Interviewer: The target is a bacterial antibiotic biosynthesis monooxygenase, and the site poses a mixed chemical problem. Helices bearing acidic, basic and hydrophobic side chains lie beside a strand with backbone groups available for hydrogen bonding. A minibinder has to cover the greasy parts while giving the polar groups partners to replace the water they lose.

The target sequence is MFVIAGTIAVDPSKRAQAVEPAAEMMRETRKEPGNLDYAFSLDMGEPGTIRVFEQWESQEALDLHFASPHMARFRETLGELGITGMNMQRYEIESVGPLF

The 93-residue starting binder is MKKYKKFLVELEVYPAEEYTNKDGKTAKYAIIVTFLSPNQLNGKEMTEIYEIAEKAAKDDGYEVVGYLGGPNIEKNPDGTFTIKLPVYAIKLQ

Modelled complex:
């Protein structure tokens, strides 16, 4: 089990154009076997920054995700928007549970 | 570094914990595929870097069998872009 989290930087003037493609990407990804969470969020303090949080059961699930048609469509959309940065990190997770 | 389309490409190969993909192929290597681009990627190029990574790995004797995440993309001070794409690979015989 692991988390992928980080940021995608877009031109703030093109942020509105990202909303529906990102929503579609979230909807399709959440249907995938082995996806536990998948979220794009606008950063409240940094215009043009999209926060990413993904949780996956296995590397096989992530490999299938990377090969999906919705991922291919989303990659093309990101390129059309003009991505000035992507900074993603992988966190290997030992345990997940309620706070208490 | 080798040139593939507009990109200069370099591979850094590391031993990795074994990963067996759905086709029964077991990767023993992780490769960081680094691209240097003169300018920002367009929509076609966001897909092409995956194809180029697979070709560049194969040219160096590796087969890509999975992806660890990414890509990471950074704009350099001179206006060029650095892209890093980490992959799982097997060594071809």
């Amino acid at each position: 089990m692991f988390v992928i989290a980080g940021t995608i930087a877009v031109d703030p003037s093109k942020r509105a154009q990202a909303v529906e493609p990102a929503a579609e990407m979230m909807r399709e990804t959440r249907k995938e076997p082995g996806n536990l969470d998948y979220a794009f969020s606008l950063d409240m303090g940094e215009p043009g920054t999209i926060r990413v949080f993904e949780q996956w059961e296995s590397q096989e699930a992530l490999d299938l995700h990377f090969a999906s048609p919705h991922m291919a469509r989303f990659r093309e959309t990101l390129g059309e928007l003009g991505i000035t940065g992507m900074n993603m990190q992988r966190y290997e997770i030992e345990s997940v549970g309620p706070l208490f | 570094m080798k040139k593939y389309k507009k990109f200069l490409v370099e591979l850094e190969v590391y031993p990795a914990e074994e990963y067996t993909n759905k086709d029964g192929k077991t990767a023993k290597y992780a490769i960081i595929v680094t691209f240097l681009s003169p300018n920002q990627l367009n929509g076609k190029e966001m897909t092409e870097i995956y194809e180029i990574a697979e070709k560049a790995a194969k040219d160096d004797g590796y087969e890509v069998v999975g992806y660890l995440g990414g890509p990471n993309i950074e704009k350099n001070p001179d206006g060029t872009f650095t892209i890093k794409l980490p992959v799982y690979a097997i060594k071809l015989q």

How do the two meet?

Designer: All the structures and binding effects here are computed, and none of these binders has been made or assayed. On the helical side, the binder's Tyr19 hydrogen-bonds to target Asp63, its Tyr50 and Tyr67 lie against target Phe66, and its Met46 and Tyr50 meet target Arg75. Along the strand, binder Asn72 and Ile73 hydrogen-bond to the backbone of target Met88 and Met86, respectively. Each variant is compared with the parent, meaning the best design up to that point.

Interviewer: What does G69F do?

Designer: Predicted affinity stays about level, so the parent keeps glycine. Binder Gly69 sits in a loop, just grazing target Ile4, Leu62 and Phe66. The phenylalanine ring settles against target Ile4, Met88 and Arg90, and binder Gln40 gains a hydrogen bond to the backbone of target Ile83. The ring can be accommodated, but the added contact brings no net benefit.

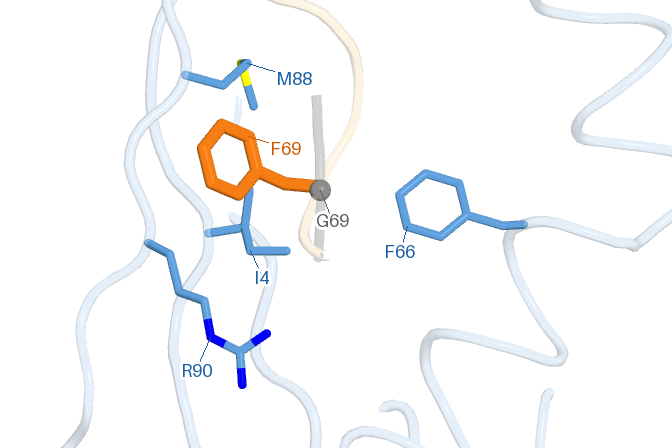
G69F is shown with the old residue in gray, the new side chain in orange, and target Ile4, Phe66, Met88 and Arg90 in blue. Only one of the repeated predictions is pictured each time, with dashes for its possible hydrogen bonds; some don't hold up in repeat predictions, and the text doesn't count them.

Interviewer: And K22P, in another loop?

Designer: Predicted affinity rises, and this variant becomes the parent. Binder Lys22 only brushes target Glu60 and Leu64, whereas proline rests against both, and binder Tyr19 now reaches that glutamate too. Proline restricts the backbone and offers a compact nonpolar ring, so it may hold the loop in a shape that suits the target helix.

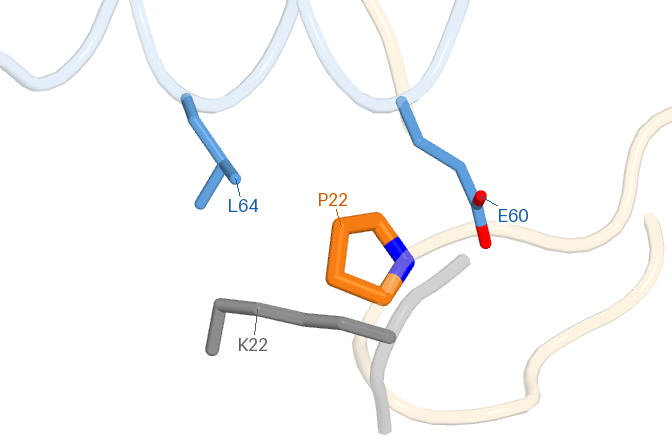
K22P is shown beside target Glu60 and Leu64.

Interviewer: What about L41R together with Y88S?

Designer: That variant is less likely to bind, by the model, and is set aside. The binder's Tyr88, on a strand, lies against target Gln59, while the short serine makes no lasting contact. At loop position 41, a faint contact with target Gly79 gives way to an equally faint one with Ile83. Binder Met46 gains contact with that isoleucine, but Gln40 leaves target Gly82. Losing the aromatic ring is a plausible cost, though neither change is isolated.

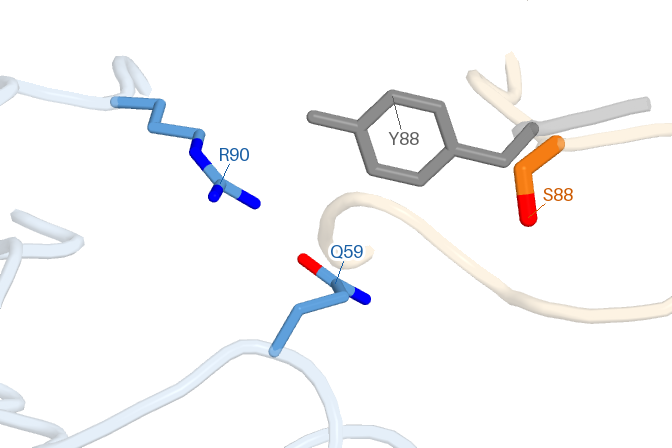
Y88S is shown with target Gln59 and Arg90.

Interviewer: How do Q40F, T47Q and Y67Q fare together?

Designer: Predicted affinity falls sharply, and the parent stands. In the parent, binder Gln40 meets target Gly82, Thr47 skims target Ala72 and Arg75, and Tyr67 covers target Phe66 while its backbone hydrogen-bonds to Gln59 and Asp63. The variant cannot be placed reliably on the target, so its contacts are unknown. Replacing an aromatic partner of Phe66 with a polar amide could hurt, but any of the changes may contribute.

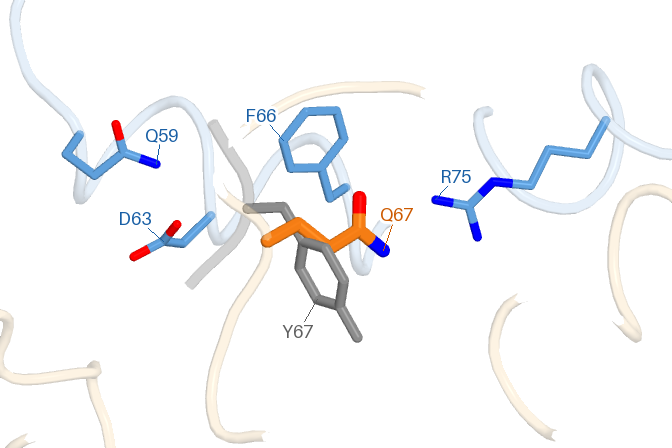
Y67Q is shown with target Gln59, Asp63, Phe66 and Arg75.

Interviewer: What happens with A57V?

Designer: Predicted binding is essentially unchanged, so the parent stays as it is. Position 57 is in the binder's helix, where neither alanine nor the bulkier valine keeps any contact with the target.

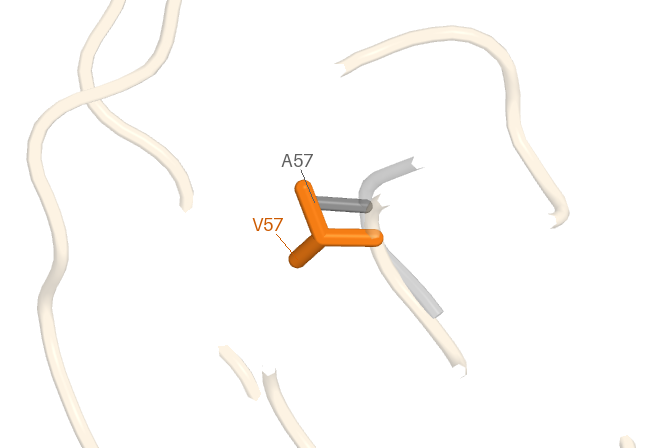
A57V is shown with no target residue near enough to draw.

Interviewer: And the combination of E17D, T47N and E51D?

Designer: Predicted affinity rises greatly, and all three changes pass into the parent. In the binder's helix, Thr47 hardly reaches target Ala72 and Arg75. Asn47 fits against both, hydrogen-bonding to the backbone of Ala72 and to Arg75. An amide can both donate and accept hydrogen bonds, which suits a backbone carbonyl next to an arginine. Binder positions 17 and 51 have no stable target contact before or after. Asn47 is therefore the likeliest explanation, although the aspartates could contribute indirectly.

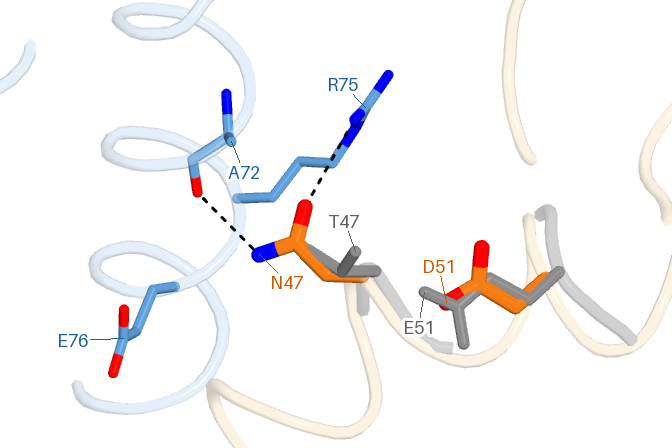
T47N and E51D are shown with target Ala72, Arg75 and Glu76.

Interviewer: What comes of Y50R with I73V?

Designer: The model makes this variant much less likely to bind, and it is dropped. Binder Tyr50 lies against target Phe66 and Arg75. Arginine loses the phenylalanine contact and brings its positive charge close to Arg75. On the binder's strand, Val73 preserves isoleucine's contacts with target Gly85 and Met86, including the backbone hydrogen bond, although binder Gln40 loses touch with target Ile83. I would infer that repulsion and lost aromatic contact at position 50 matter most.

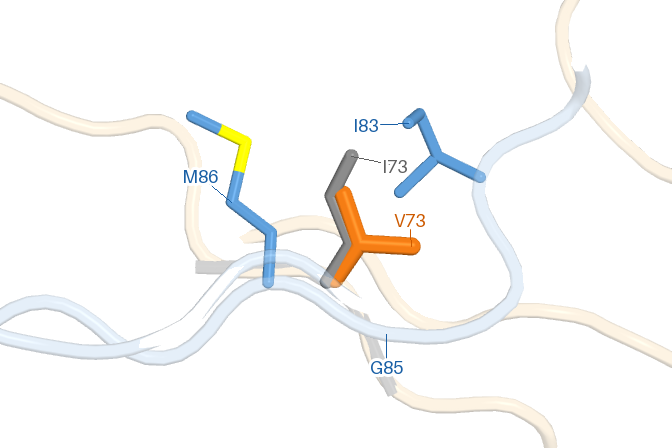
I73V is shown with target Ile83, Gly85 and Met86.

Interviewer: Suppose A57V is paired with I90R.

Designer: Predicted affinity rises, and both changes are carried forward. Neither the binder's helix position 57 nor its strand position 90 holds a target contact, before or after, so the contacts do not explain the gain. A57V alone is neutral in an earlier parent, which hints at I90R or the combination.

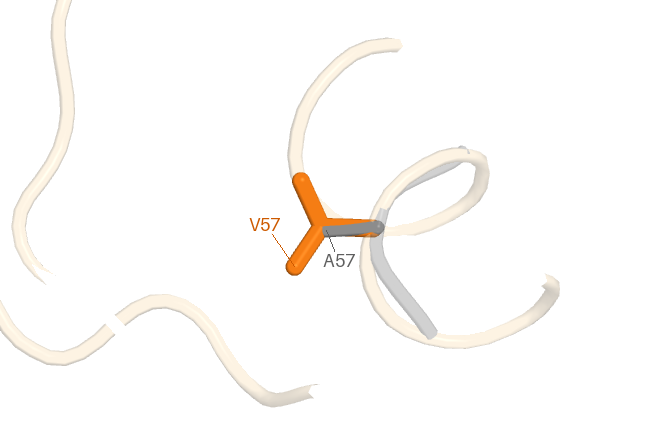
A57V is shown, with the target too distant for any of its residues to appear.

Interviewer: What does G69L do to this parent?

Designer: It brings a large fall in predicted affinity, so glycine stays. Leucine presses against target Ile4 and Arg90, where glycine makes only glancing contact with the site. Meanwhile binder Tyr19 loses target Gln59, Glu60 and its hydrogen bond to Asp63, and meets Glu92 instead. Size alone is a poor explanation, since phenylalanine is tolerated in the starting design. Leucine's branched shape may shift the binder in a way a flat ring does not, though the parents also differ.

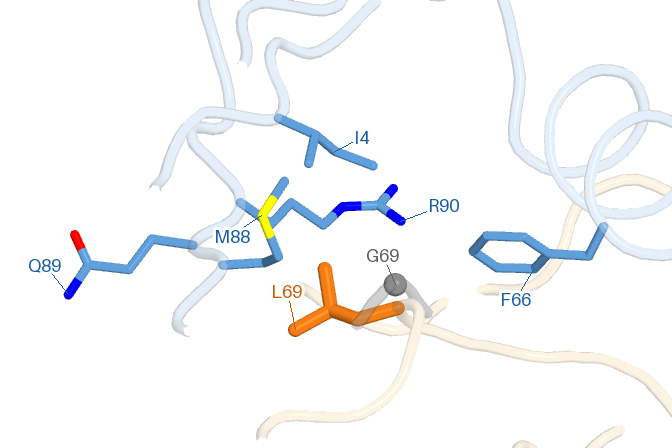
G69L is shown with target Ile4, Phe66, Met88, Gln89 and Arg90.

Interviewer: How about F81I?

Designer: By the model, it is about as likely to bind as the parent, and it is not adopted. Binder Phe81 reaches from a strand to target Thr84, and isoleucine gives up that contact. Binder Gln40 gains hydrogen bonds to the backbone of target Gly82 and Ile83. Either those compensate, or the ring contributes little.

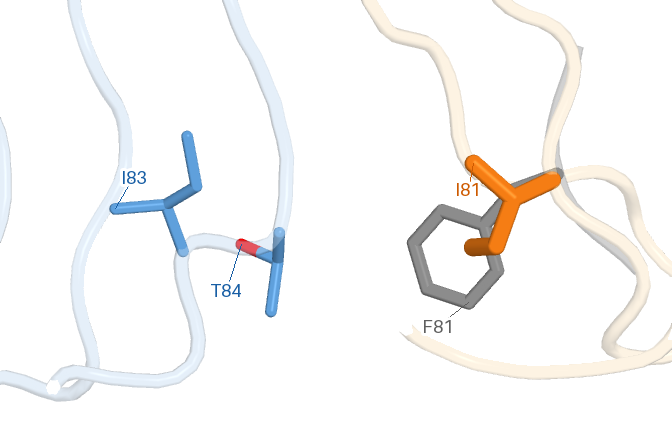
F81I is shown with target Ile83 and Thr84.

Interviewer: And Y50F, I73K and F81V together?

Designer: Predicted affinity again holds steady, leaving the parent in place. Binder Phe50 keeps the contacts with target Phe66 and Arg75, suggesting that the ring matters more than tyrosine's hydroxyl. Binder Lys73 retains the backbone pairing and contact with target Met86, and trades contact with Gly85 for a hydrogen bond to the backbone of Ile83. Main-chain pairing can survive quite different side chains. Binder Val81 has no lasting target contact, while Gln40 loses target Gly82 and Pro71 loses target Met86.

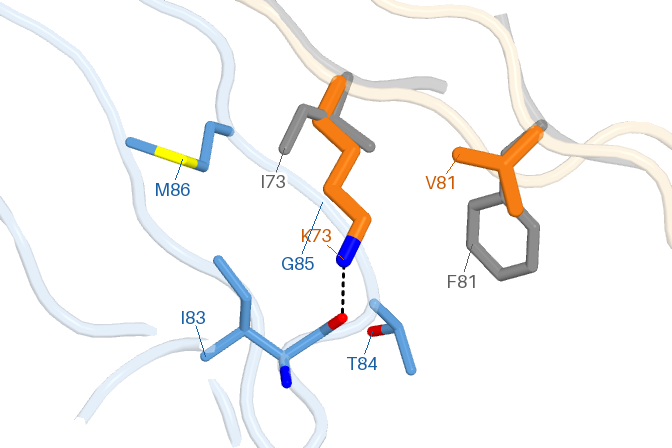
I73K and F81V are shown with target Ile83, Thr84, Gly85 and Met86.

Interviewer: What follows from L41N and N47F?

Designer: Predicted affinity falls steeply, and neither change is kept. Binder position 41 just skims target Gly79 with either side chain. Phe47, however, cannot make asparagine's side-chain hydrogen bonds and scarcely meets target Ala72 and Arg75. Binder Met46 also comes away from that arginine. The pattern suggests that this spot rewards a well-placed polar group over hydrophobic bulk, though L41N may share the cost.

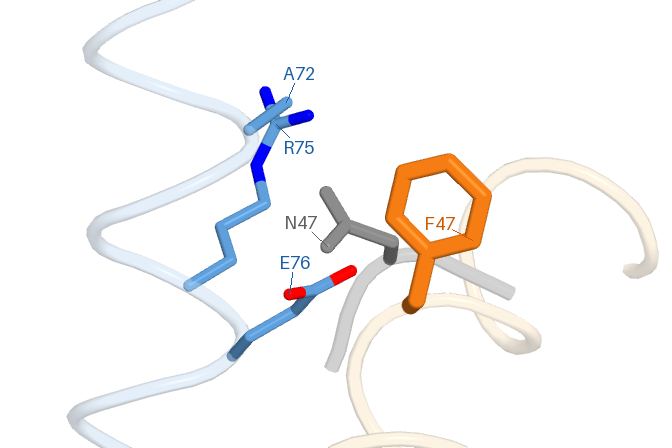
N47F is shown with target Ala72, Arg75 and Glu76.

Interviewer: What about L41H, G69L and K75S?

Designer: This variant is far less likely to bind, according to the model, and the parent is retained. Binder positions 41 and 75 keep their marginal contacts with target Gly79 and Thr84, respectively. Leu69 lodges against target Ile4, Gln89 and Arg90, while binder Tyr50 loses target Phe66 and Pro71 loses target Met86. New hydrogen bonds from binder Gln40 to the target backbone, and a contact between binder Met46 and target Leu78, apparently cannot compensate. G69L is damaging alone in this same parent, so it could account for the result.

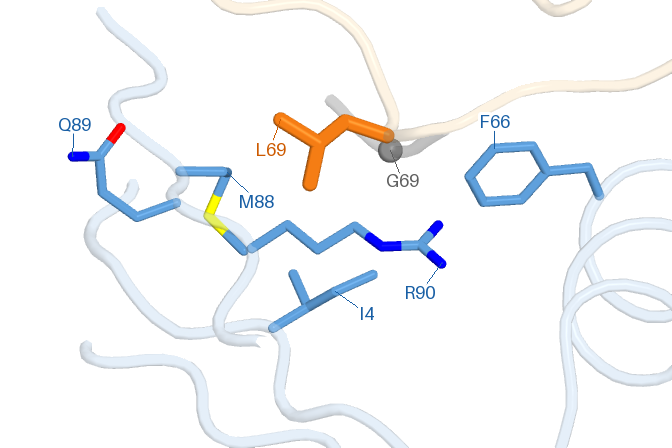
G69L is shown among target Ile4, Phe66, Met88, Gln89 and Arg90.

Interviewer: How does the binder respond to N21S, P22K and G70F?

Designer: Its predicted affinity falls a long way, so these changes are discarded. Binder Gly70, in a loop, lightly touches target Phe66 and Met88, whereas phenylalanine reaches in among target Met71, Phe74, Met86 and Met88. That looks like a good hydrophobic match, yet binder Leu68 loses its backbone hydrogen bond to target Arg90. Binder Ser21 loses a faint contact with target Asp63, Lys22 keeps target Glu60 but loses Leu64, and binder Tyr19 leaves Glu60. The ring may displace its loop, and removing the proline probably costs something too.

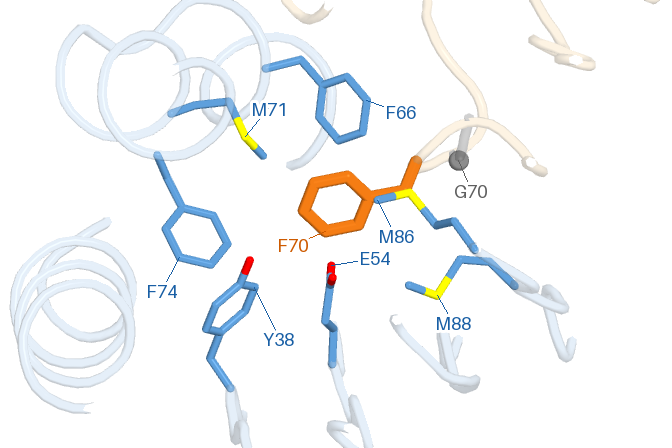
G70F is shown with target residues including Phe66, Met71, Phe74, Met86 and Met88.

Interviewer: And Y19D, P71L and F81E?

Designer: Binding becomes much less likely in the model, and the parent carries on. Binder Tyr19 lies across target Gln59, Glu60 and Asp63 and hydrogen-bonds to the last. Aspartate holds none of these contacts, plausibly because it is short and faces an acidic patch with a negative charge. Binder Pro22 also loses target Glu60 and Leu64, and Ile73 loses target Gly85. Binder Leu71 still meets target Met86, while Glu81 exchanges target Thr84 for a slight touch on Ile83. Y19D is the leading suspect, but it is not isolated.

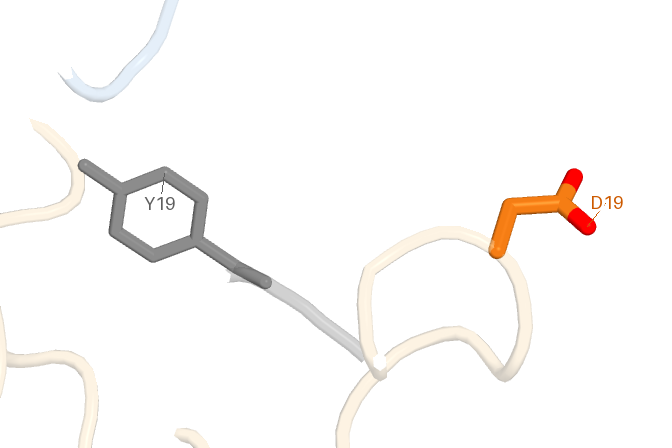
Y19D is shown with the old binder laid onto the new pose and no target residue close enough to draw.

Interviewer: What does N42A do?

Designer: It makes no appreciable difference to predicted affinity, and asparagine stays. Either residue in this binder loop only grazes target Gly79. Binder Gly43 gains a backbone hydrogen bond with that glycine, and Gln40 gains one to the backbone of target Ile83. Such bonds may do little more than replace bonds to water.

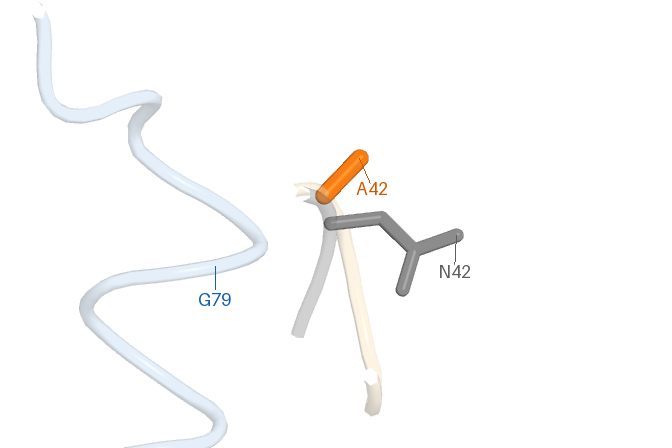
N42A is shown beside target Gly79.

Interviewer: And N72H?

Designer: Predicted affinity falls heavily, so the change is rejected. On the binder's strand, Asn72 lies against target Asn87 and hydrogen-bonds to the backbone of Met88. Histidine keeps the Asn87 contact but bonds to the backbone of target Met86 instead. This change comes alone, so the loss belongs to it. The likely lesson is that the amide's geometry suits Met88, and a hydrogen bond elsewhere on the strand is no substitute.

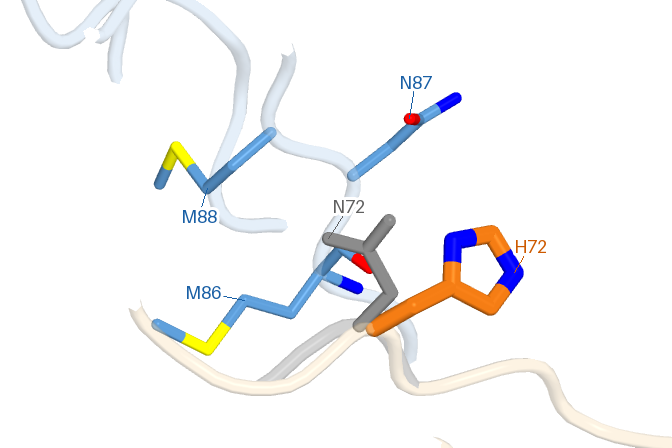
N72H is shown with target Met86, Asn87 and Met88.

Interviewer: What happens with P71K, K75R and Y88R?

Designer: The variant is far less likely to bind, by the model, and is not taken up. In the parent, binder Pro71 rests on target Met86, Lys75 brushes target Thr84, and Tyr88 meets target Gln59. No trustworthy bound arrangement emerges for the variant. Exchanging rings for flexible, charged side chains may remove useful surface and loosen the loop, but there are no reliable new contacts to confirm that.

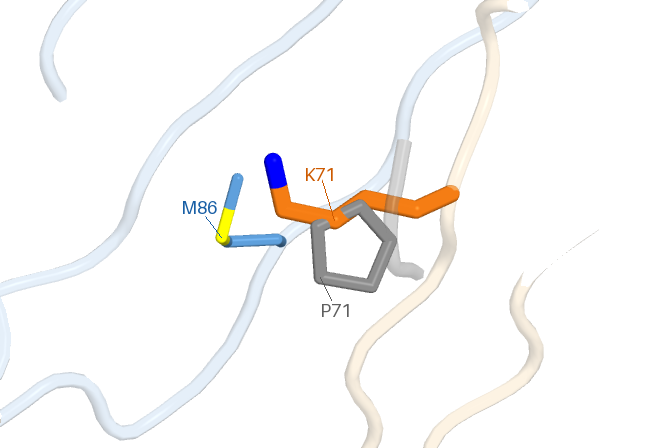
P71K is shown near target Met86, with the variant laid onto the earlier design's pose.

Interviewer: Which design is best overall?

Designer: The one carrying E17D, K22P, T47N, E51D, A57V and I90R. Its predicted affinity is far above that of the start, and its interface is modelled with confidence.

Its sequence is MKKYKKFLVELEVYPADEYTNPDGKTAKYAIIVTFLSPNQLNGKEMNEIYDIAEKAVKDDGYEVVGYLGGPNIEKNPDGTFTIKLPVYARKLQ

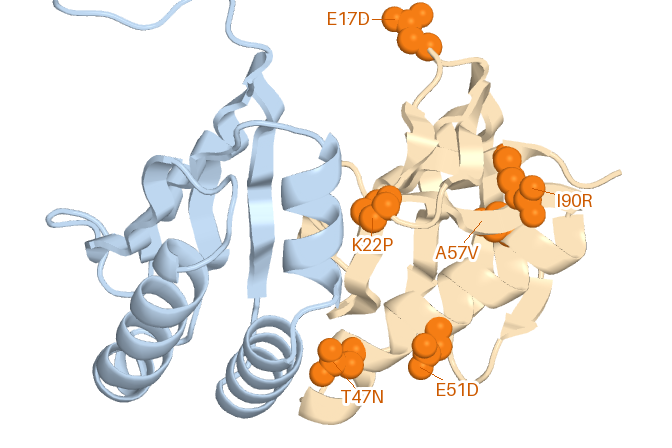
The whole final complex is shown with the target in pale blue, the binder in pale orange, and side chains that differ from the start as orange spheres.

Interviewer: So what does this target want from a binder?

Designer: Against the target's helices, the predictions favor binder Tyr19 for the patch around target Asp63, and a compact Pro22 over target Glu60 and Leu64. They favor a short amide at binder position 47 to hydrogen-bond with target Ala72 and Arg75, and an aromatic ring at 50, tyrosine or phenylalanine, against target Phe66. Binder Tyr67, Pro71 and Tyr88 seem worth keeping, although that evidence comes from combined changes.

Along the target's strand, they favor binder Asn72 bonding to the backbone of target Met88, with main-chain pairing at binder position 73, where the side chain appears freer to vary. Binder positions 42 and 81 also show some tolerance, while Val57 and Arg90 together help predicted binding without a steady target contact.

The predictions argue against leucine at binder position 69 and histidine at 72. Less directly, they argue against a negative charge at 19, a positive charge at 50, and phenylalanine at 47 or 70. Added bulk in the loop at 69 and 70 looks unfavorable when it disturbs contacts the binder already makes.